Researcher: The target is CCR4-NOT transcription complex subunit 4 from Trichinella, possibly just one domain of it.

Target sequence: MSEFLESLKKNRKILRVVPGNVVYVLKMPIHLANEHTIRRPEFFGKFGLIERIVIKPFPPILQHITAAVYIKYYNKEDGIKAVALGSKTWPRMKISFGGMRYCNAFLDNMRCENELCNYWHCLEDKEAHFTVRELNKGKISQYSKKLISEYFQKLEMHESRKPRMM

Starting binder, a 65-residue minibinder: MFDKIIKKLEKLEPFKFQVFNSEFKDFLKEQGLEMGKLSDELHEKKLVEFVEELKKKGIDFGVQN

The predicted pose of the binder on its target:
Amino acid sequence: MSEFLESLKKNRKILRVVPGNVVYVLKMPIHLANEHTIRRPEFFGKFGLIERIVIKPFPPILQHITAAVYIKYYNKEDGIKAVALGSKTWPRMKISFGGMRYCNAFLDNMRCENELCNYWHCLEDKEAHFTVRELNKGKISQYSKKLISEYFQKLEMHESRKPRMM
Amino acid sequence: MFDKIIKKLEKLEPFKFQVFNSEFKDFLKEQGLEMGKLSDELHEKKLVEFVEELKKKGIDFGVQN
């Protein structure tokens, strides 16, 4: 554990963590990119209770005015549901698991005094960590598929419980 | 050239990096290529090509210096 934490400290600028309950939504139309709208049960509230939303208006690449939106669900399963189903529901938006930087204060074992800090403050499992180079090469795809597959397996086990015959 | 691009991507805000990477994925898909299934050599070549396409279109992510 401490060797892993030292590696995180050493490589903090190039590392991203993928917690699973954080969803990045890209190309969200700017008129929909607000707290109230995003929380609605007809929109991202559909997938579960949302803890935090961060909205970053970025210049559009394709002449569309859009935002990048960070959505943190309370429950990991709800974030996974949002990624698994969201792109089919709204094909014009790109919905994926968010890759976060760790907060520097967290890595340095200090209290983060910024209550609005959007960096990550919980140590995650080793498999949830990627470099920018790995993300650029698409290595998150296998991990994303694993998370989604585990979610659907859990649903199948719940739905396919049968009384014993006899 | 590839290493220079990666170093600039590491400096991007996570949201901006995610936009860049998503557009690069689309660039590959338009050519029948799937991100994550390329040889390292082809991936590096395509990343350089993508950055050059951004320059031609005047789209600036801060990675084309």
């Amino acid at each position: 554990m401490s060797e892993f934490l030292e590696s995180l400290k050493k490589n903090r600028k190039i590392l991203r963590v993928v917690p699973g309950n954080v969803v990045y939504v890209l190309k969200m139309p700017i008129h929909l990119a607000n707290e109230h709208t995003i929380r609605r049960p007809e929109f991202f509230g559909k997938f579960g209770l949302i803890e935090r939303i961060v909205i970053k208006p970025f210049p559009p690449i394709l002449q569309h005015i859009t935002a990048a939106v960070y959505i943190k669900y309370y429950n990991k399963e709800d974030g996974i549901k949002a990624v698994a189903l969201g792109s089919k529901t709204w094909p014009r938006m790109k919905i994926s698991f968010g890759g976060m930087r760790y907060c520097n204060a967290f890595l340095d074992n200090m209290r983060c005094e910024n209550e609005l800090c959007n960096y990550w403050h919980c140590l995650e499992d080793k498999e949830a960590h990627f470099t920018v180079r790995e993300l650029n090469k698409g290595k998150i795809s296998q991990y994303s598929k694993k998370l989604i597959s585990e979610y659907f397996q859990k649903l199948e086990m719940h739905e396919s419980r049968k009384p014993r015959m006899m | 050239m590839f290493d220079k691009i990666i170093k600039k991507l590491e400096k991007l805000e996570p949201f901006k990096f995610q936009v860049f990477n998503s557009e690069f994925k689309d660039f590959l898909k338009e050519q029948g290529l799937e991100m994550g299934k390329l040889s390292d050599e082809l991936h590096e070549k395509k990343l350089v090509e993508f950055v050059e396409e951004l320059k031609k279109k005047g789209i600036d992510f801060g990675v084309q210096n």

What is the site like?

Modeller: It combines a face of strands, including the target's Y24, K56 and Y70, with a helical stretch from V132 to K137. Every structure and outcome we discuss is computed, and none is measured.

Researcher: Each step changes the incumbent, the best design so far, and I number substitutions on the binder. Does the N21D variant hold onto the target as well as the start?

Modeller: No, it is predicted to hold far less well. N21, in the binder's second helix, hydrogen-bonds to the target's N136 and the backbone of L135. With aspartate, no reliable pose emerges. It adds a charge and lacks the amide's hydrogen-bond donor, which may be the cost.

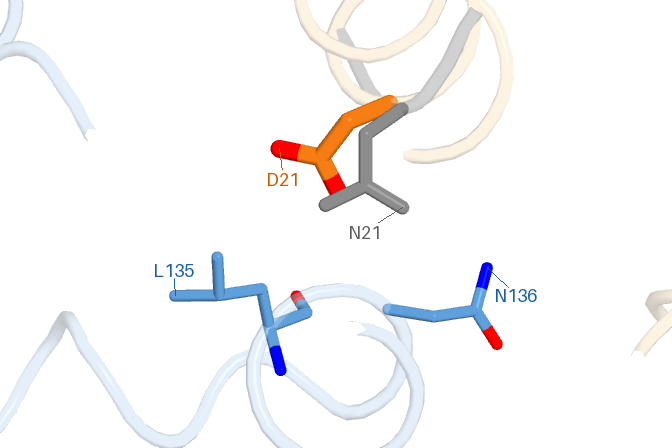
N21D overlaid on the earlier pose near the target's L135 and N136, with the old side chain gray, the new one orange and target residues blue. These views use one predicted model apiece and draw its polar contacts as dashes; the text follows the consensus of the predictions, so the two can differ.

Researcher: Which way does F15M shift affinity?

Modeller: Sharply downward, by prediction. F15, also in the second helix, nestles against the target's Y24, K56, A68 and Y70. The variant docks differently, with methionine against the target's G98, G99, L135 and I140. A flat aromatic ring probably anchors the original placement better than a flexible chain.

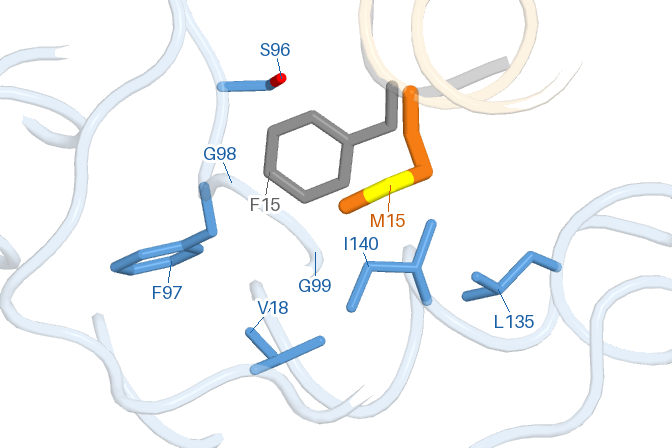
F15M near the target's G98, G99, L135 and I140, with the old binder overlaid on the new pose.

Researcher: Does F17W/L47Q lose or gain affinity?

Modeller: It loses a great deal of predicted affinity. F17 lies against the target's V132, L135 and N136, while L47, in the third helix, only grazes N136. The variant has no dependable placement. Tryptophan may be too bulky, or glutamine may loosen the binder's fold; the two can't be separated here.

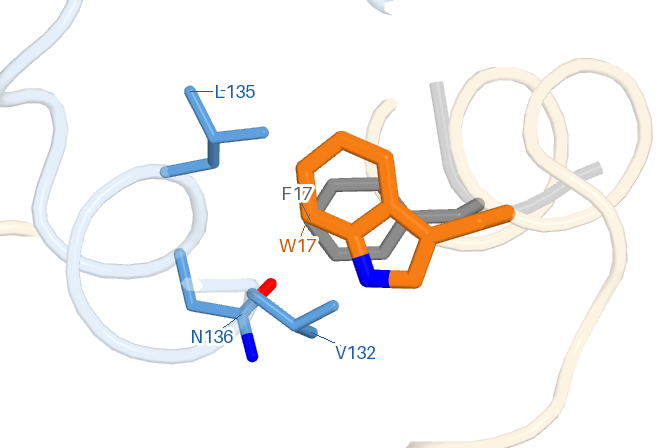
F17W with the target's V132, L135 and N136.

Researcher: Does Q18F affect binding?

Modeller: It seems to: modelled binding weakens. Q18 rests on the target's Y24 and hydrogen-bonds to S96 and the backbone of F97. Phenylalanine can't make those bonds, and in an altered pose it meets the target's Y24, K56, A68 and V69. That suggests the polar tip helps position the binder.

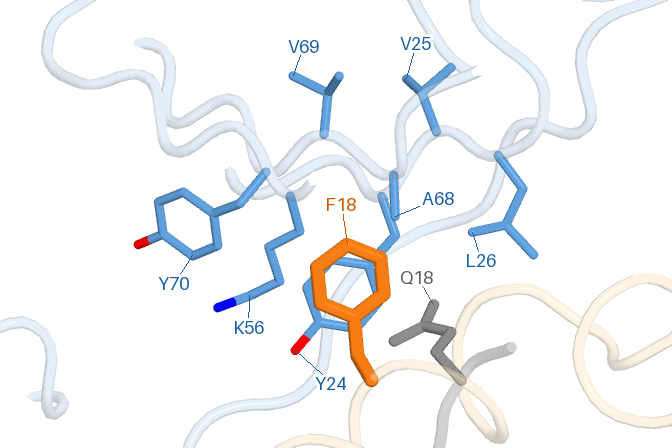
Q18F with the target's Y24, K56, A68, V69 and neighbouring residues.

Researcher: Does F2Y/F15M leave binding better or worse?

Modeller: Much worse, in the prediction. The binder shifts, and position 2, in its first helix, moves from the target's R133 to I61. M15 leaves the phenylalanine's patch for the target's G98, G99, L135 and I140, just as with F15M alone, so that substitution could account for the loss.

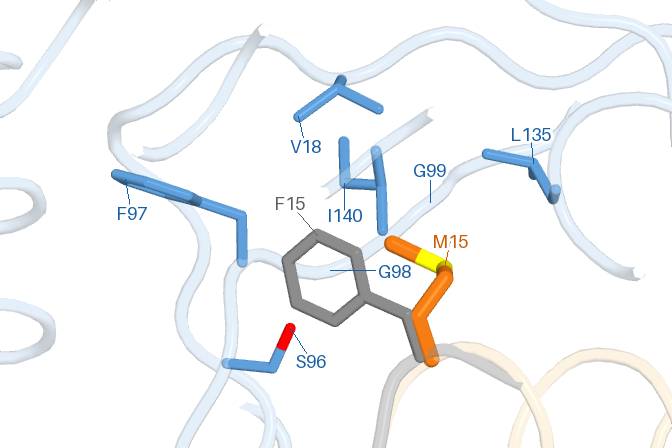
F15M near the target's G98, G99, L135 and I140, with the old binder superposed on the new pose.

Researcher: Does N21E/M35N hold on as well as the incumbent?

Modeller: No, its predicted grip is far weaker. N21's bonds to the target's L135 and N136 vanish, as does the packing of the binder's loop residue M35 on the target's K137 and G138. In a different pose, E21 lies on the target's F58 and N35 just reaches it. Either substitution could be responsible.

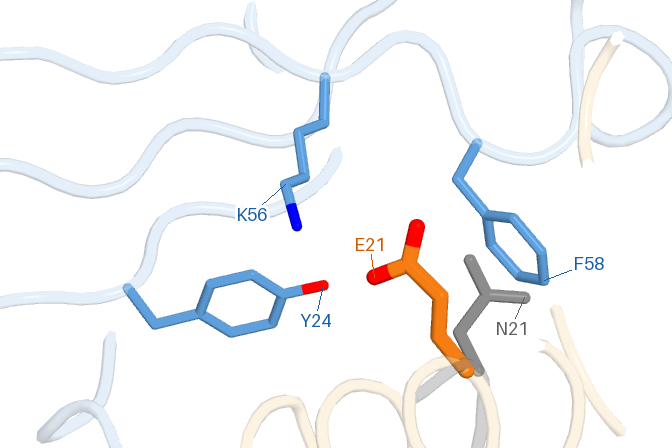
N21E near the target's Y24, K56 and F58, with the old binder overlaid on the new pose.

Researcher: Predict the direction for N21Y.

Modeller: Downward; affinity likely drops a long way. The binder settles differently, and Y21 merely brushes the target's P59 in place of bonding to L135 and N136. A large ring presumably can't reproduce the short amide's bonding geometry.

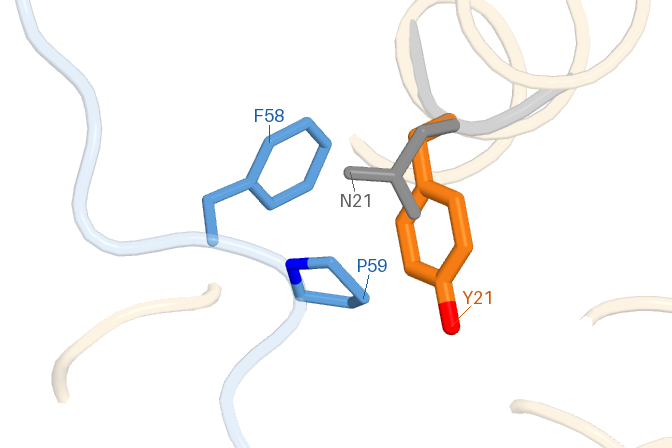
N21Y near the target's F58 and P59, with the old binder superposed on the new pose.

Researcher: Is N21L/F61G a loss or a gain?

Modeller: A predicted loss. Leucine still sits against the target's L135 and N136, but without asparagine's hydrogen bonds, and glycine gives up the contact between the binder's loop residue F61 and the target's I61. Elsewhere the binder's L9, E10 and H43 gain contacts while P14 and M35 lose some. I can't divide the cost between the substitutions.

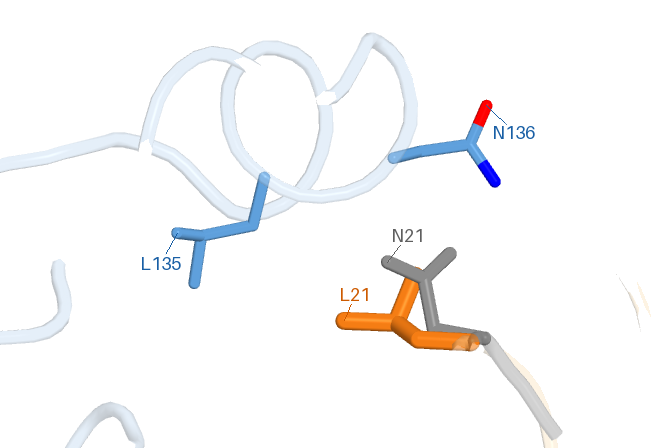
N21L with the target's L135 and N136.

Researcher: Does D3N/L47R make a difference to binding?

Modeller: It appears to: computed binding weakens greatly, and the pose becomes uncertain. D3, in the first helix, hardly reaches the target's R133, and L47 only skims N136, so those contacts explain little. Both substitutions make the binder more positive, which might be unwelcome at a site rich in lysine and arginine.

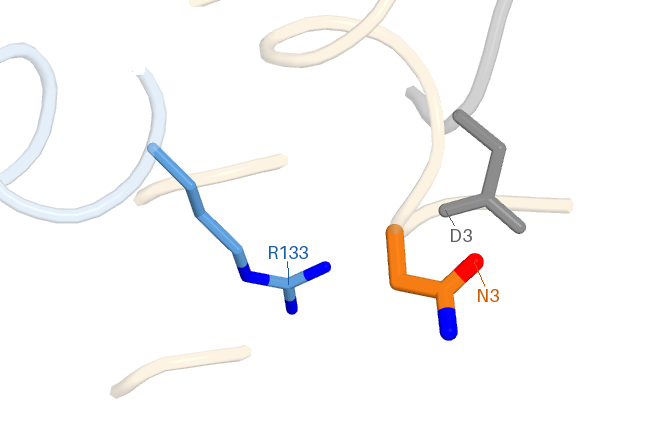
D3N overlaid on the earlier pose, beside the target's R133.

Researcher: Better or worse with F2L/L9D?

Modeller: Far worse, as modelled, with no trustworthy pose. F2 leans on the target's R133, and L9 has only glancing contact with V132 and N136. Losing the ring could matter, as could putting a charge where leucine may support the binder's first helix.

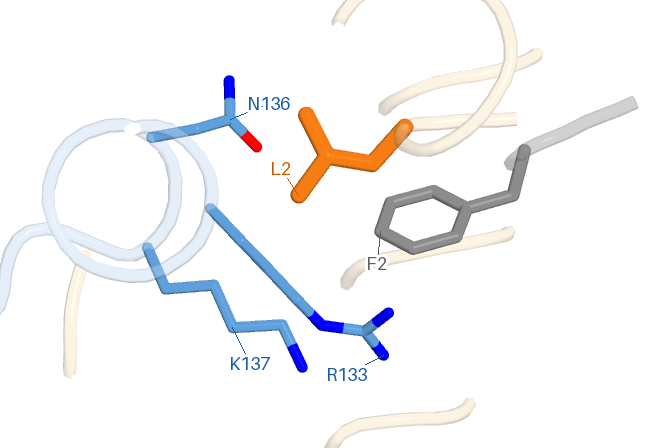
F2L overlaid on the earlier pose, near the target's R133, N136 and K137.

Researcher: Does F24N keep its hold on the target?

Modeller: No, it is expected to hold much less well. The binder's F24, in the second helix, scarcely meets the target's N136, yet asparagine leaves the complex without a convincing arrangement. Target contacts don't explain that. My inference is that the ring belongs to the binder's hydrophobic core.

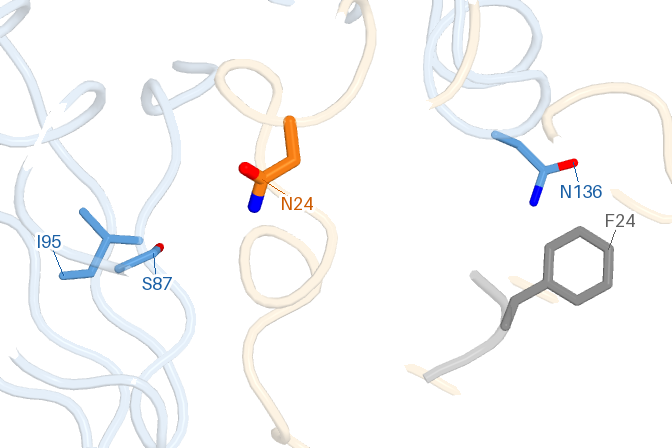
F24N overlaid on the earlier pose, with the target's S87, I95 and N136.

Researcher: Where does Q18Y/H43E send affinity?

Modeller: Steeply down, by prediction, and no clear pose remains. The pair removes the glutamine that bonds to the target's S96 and F97, and the third-helix histidine that bonds to N136 and lies against K137. Disturbing both sides of the site may be too much, though neither effect is isolated.

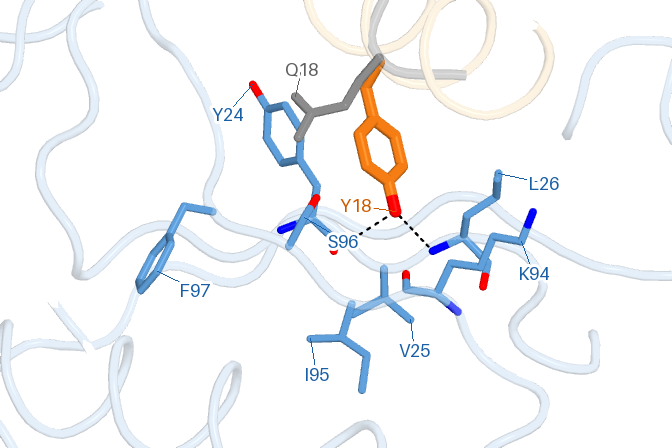
Q18Y with the target's Y24, S96, F97 and neighbouring residues.

Researcher: Does E10I/N21L lose or gain against the incumbent?

Modeller: It loses heavily in predicted affinity. In the first helix, I10 keeps glutamate's packing on the target's I14 and V132 and adds a backbone hydrogen bond with R16. L21 again packs on the target's L135 and N136 without bonding, and the binder's P14 leaves the target's R101. The missing hydrogen bonds and the lost negative charge are both plausible causes.

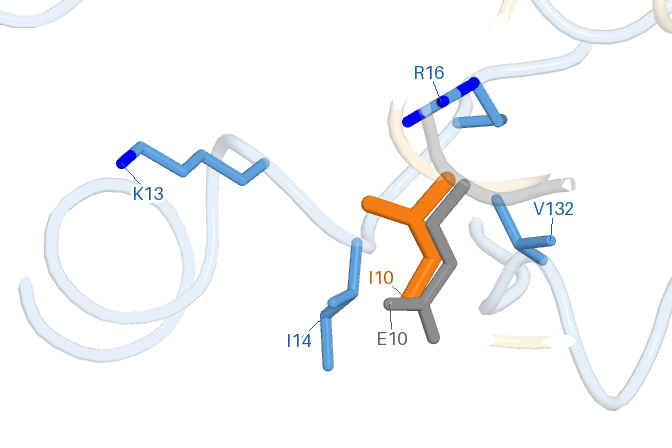
E10I with the target's K13, I14, R16 and V132.

Researcher: Does F2Y/I6M affect binding?

Modeller: It seems to: predicted binding improves, and this becomes the incumbent. M6 lies on the target's R133 and N136 as isoleucine did, while Y2 only brushes R133 and K137, a lighter touch on R133 than phenylalanine's. The binder's E10 gains a salt bridge with the target's R133, though its V19 loses the target's L26. The first helix may seat better, but neither substitution can be credited alone.

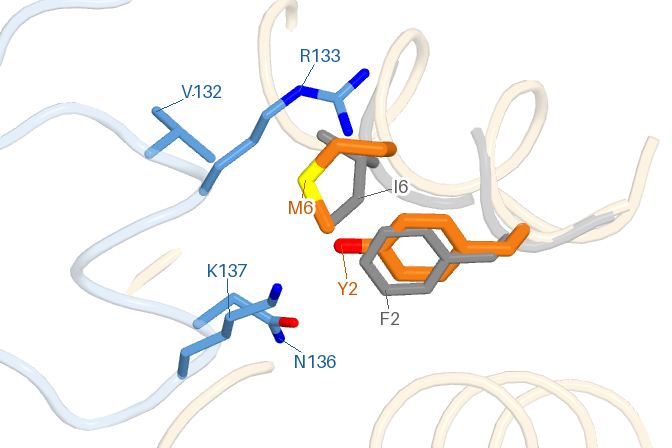
I6M and F2Y with the target's V132, R133, N136 and K137.

Researcher: Does adding E23L leave binding better or worse?

Modeller: Better, according to the prediction, so it is carried forward with F2Y/I6M. In the design it replaces, E23 of the second helix only grazes the target's K27, and leucine makes no lasting target contact. The binder's D26 gains packing on the target's K94, while its S22 loses a hydrogen bond there. These contacts don't clearly explain the gain; leucine might steady the helix.

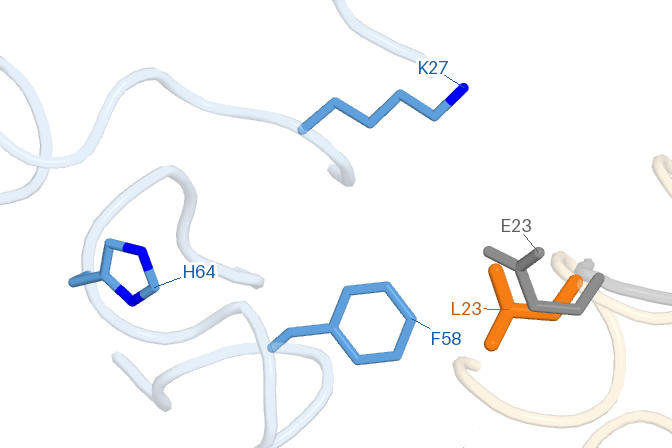
E23L with the target's K27, F58 and H64.

Researcher: Does M6F/L12I hold on as well as that incumbent?

Modeller: No, it is predicted to hold less well. F6 packs on the target's V132 and R133, losing methionine's contact with N136. In the binder's loop, I12 skims the target's R16 just as leucine did. The binder's Q18 also loses a bond it had to the target's G99 backbone. A rigid ring may nudge the binder, but L12I could contribute too.

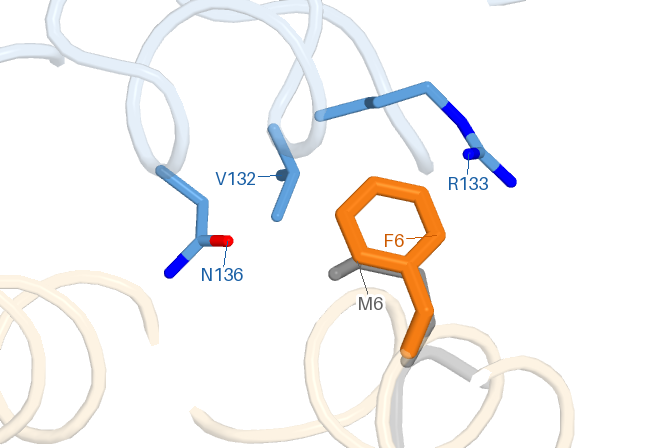
M6F with the target's V132, R133 and N136.

Researcher: Which direction does N21D take on the present incumbent?

Modeller: Downward; affinity likely drops, though less severely than on the starting design. Aspartate bonds to and packs on the target's N136 but loses the bond to the L135 backbone. That fits a backbone carbonyl needing a donor, which asparagine supplies and charged aspartate cannot.

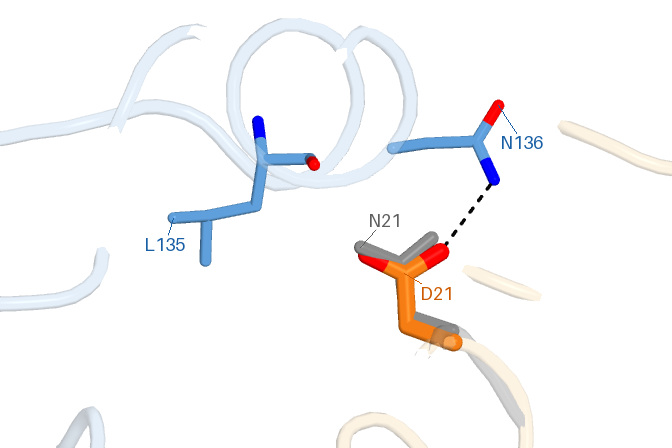
N21D with the target's L135 and N136.

Researcher: Does M6I/F15E lose or gain affinity?

Modeller: It loses a lot, by prediction, and has no credible pose. M6I restores the starting residue beside the target's R133 and N136. F15E puts a charge where the ring covers the target's Y24, K56, A68, V69 and Y70. I suspect F15E, since that patch is largely nonpolar and F15M also fared badly, but it isn't isolated.

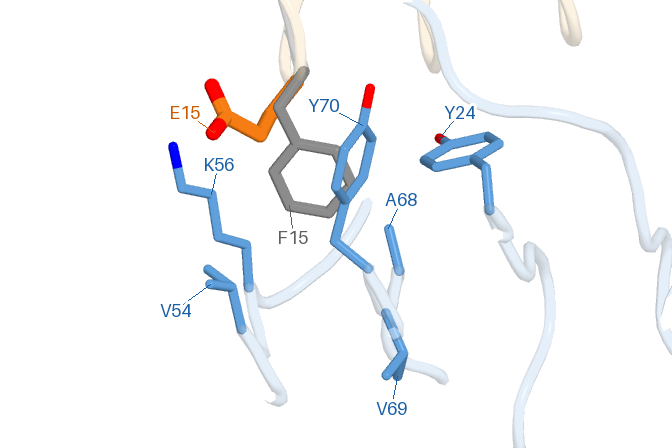
F15E overlaid on the earlier pose, with the target's Y24, V54, K56, A68, V69 and Y70.

Researcher: Does N21Y affect binding on the present incumbent?

Modeller: It seems to: modelled binding weakens. Tyrosine fits against the target's L135, N136 and G138 this time, but both of asparagine's hydrogen bonds go. The binder's D3, M6 and E10 gain contacts, while Q18 loses its bond to the target's G99 and D26 its packing on the target's K94. Extra packing apparently doesn't repay the lost bonds.

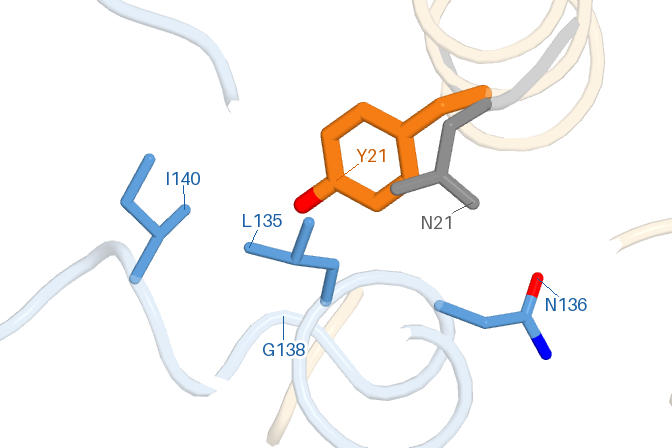
N21Y with the target's L135, N136, G138 and I140.

Researcher: Which design comes out best overall?

Modeller: F2Y/I6M/E23L, which is predicted to bind far better than the start, with a confidently modelled interface.

Final sequence: MYDKIMKKLEKLEPFKFQVFNSLFKDFLKEQGLEMGKLSDELHEKKLVEFVEELKKKGIDFGVQN

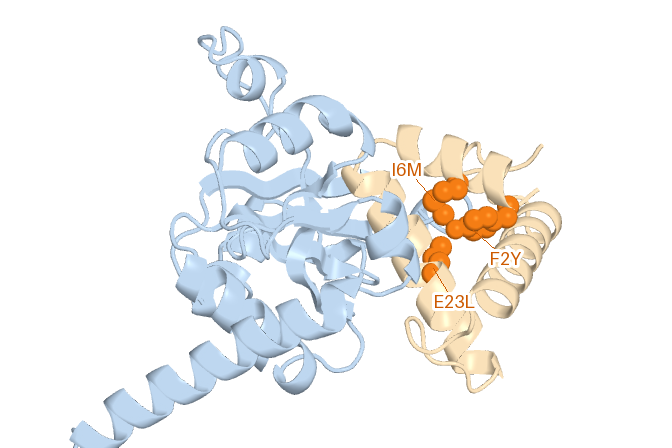
The final complex, with the target pale blue, the binder pale orange and side chains that differ from the start as orange spheres.

Researcher: What does this target want from a binder?

Modeller: The predictions favor a second helix that bridges both sides of the site. On the strands, they favor an aromatic F15 over the target's Y24, A68 and Y70, and a polar Q18 bonding to the backbone of its F97 and G99. On the helical side, they favor the small amide of N21, bonding to the target's L135 and N136; every variant replacing it scores as a predicted loss. The binder's hydrophobic F17, flexible M6, M35 and hydrogen-bonding H43 complete that side, although none is tested alone.

Acidic residues meet the target's positive charges: the binder's E10, E13, D26 and D40 pair with R133, K56, K94 and K137, respectively. The predictions also favor Y2 together with M6, and L23 despite its lack of steady contact. They argue against giving up the ring at 15, trading hydrogen bonds at 18 or 21 for bulk, and making a likely core residue such as the binder's F24 polar just because it hardly meets the target.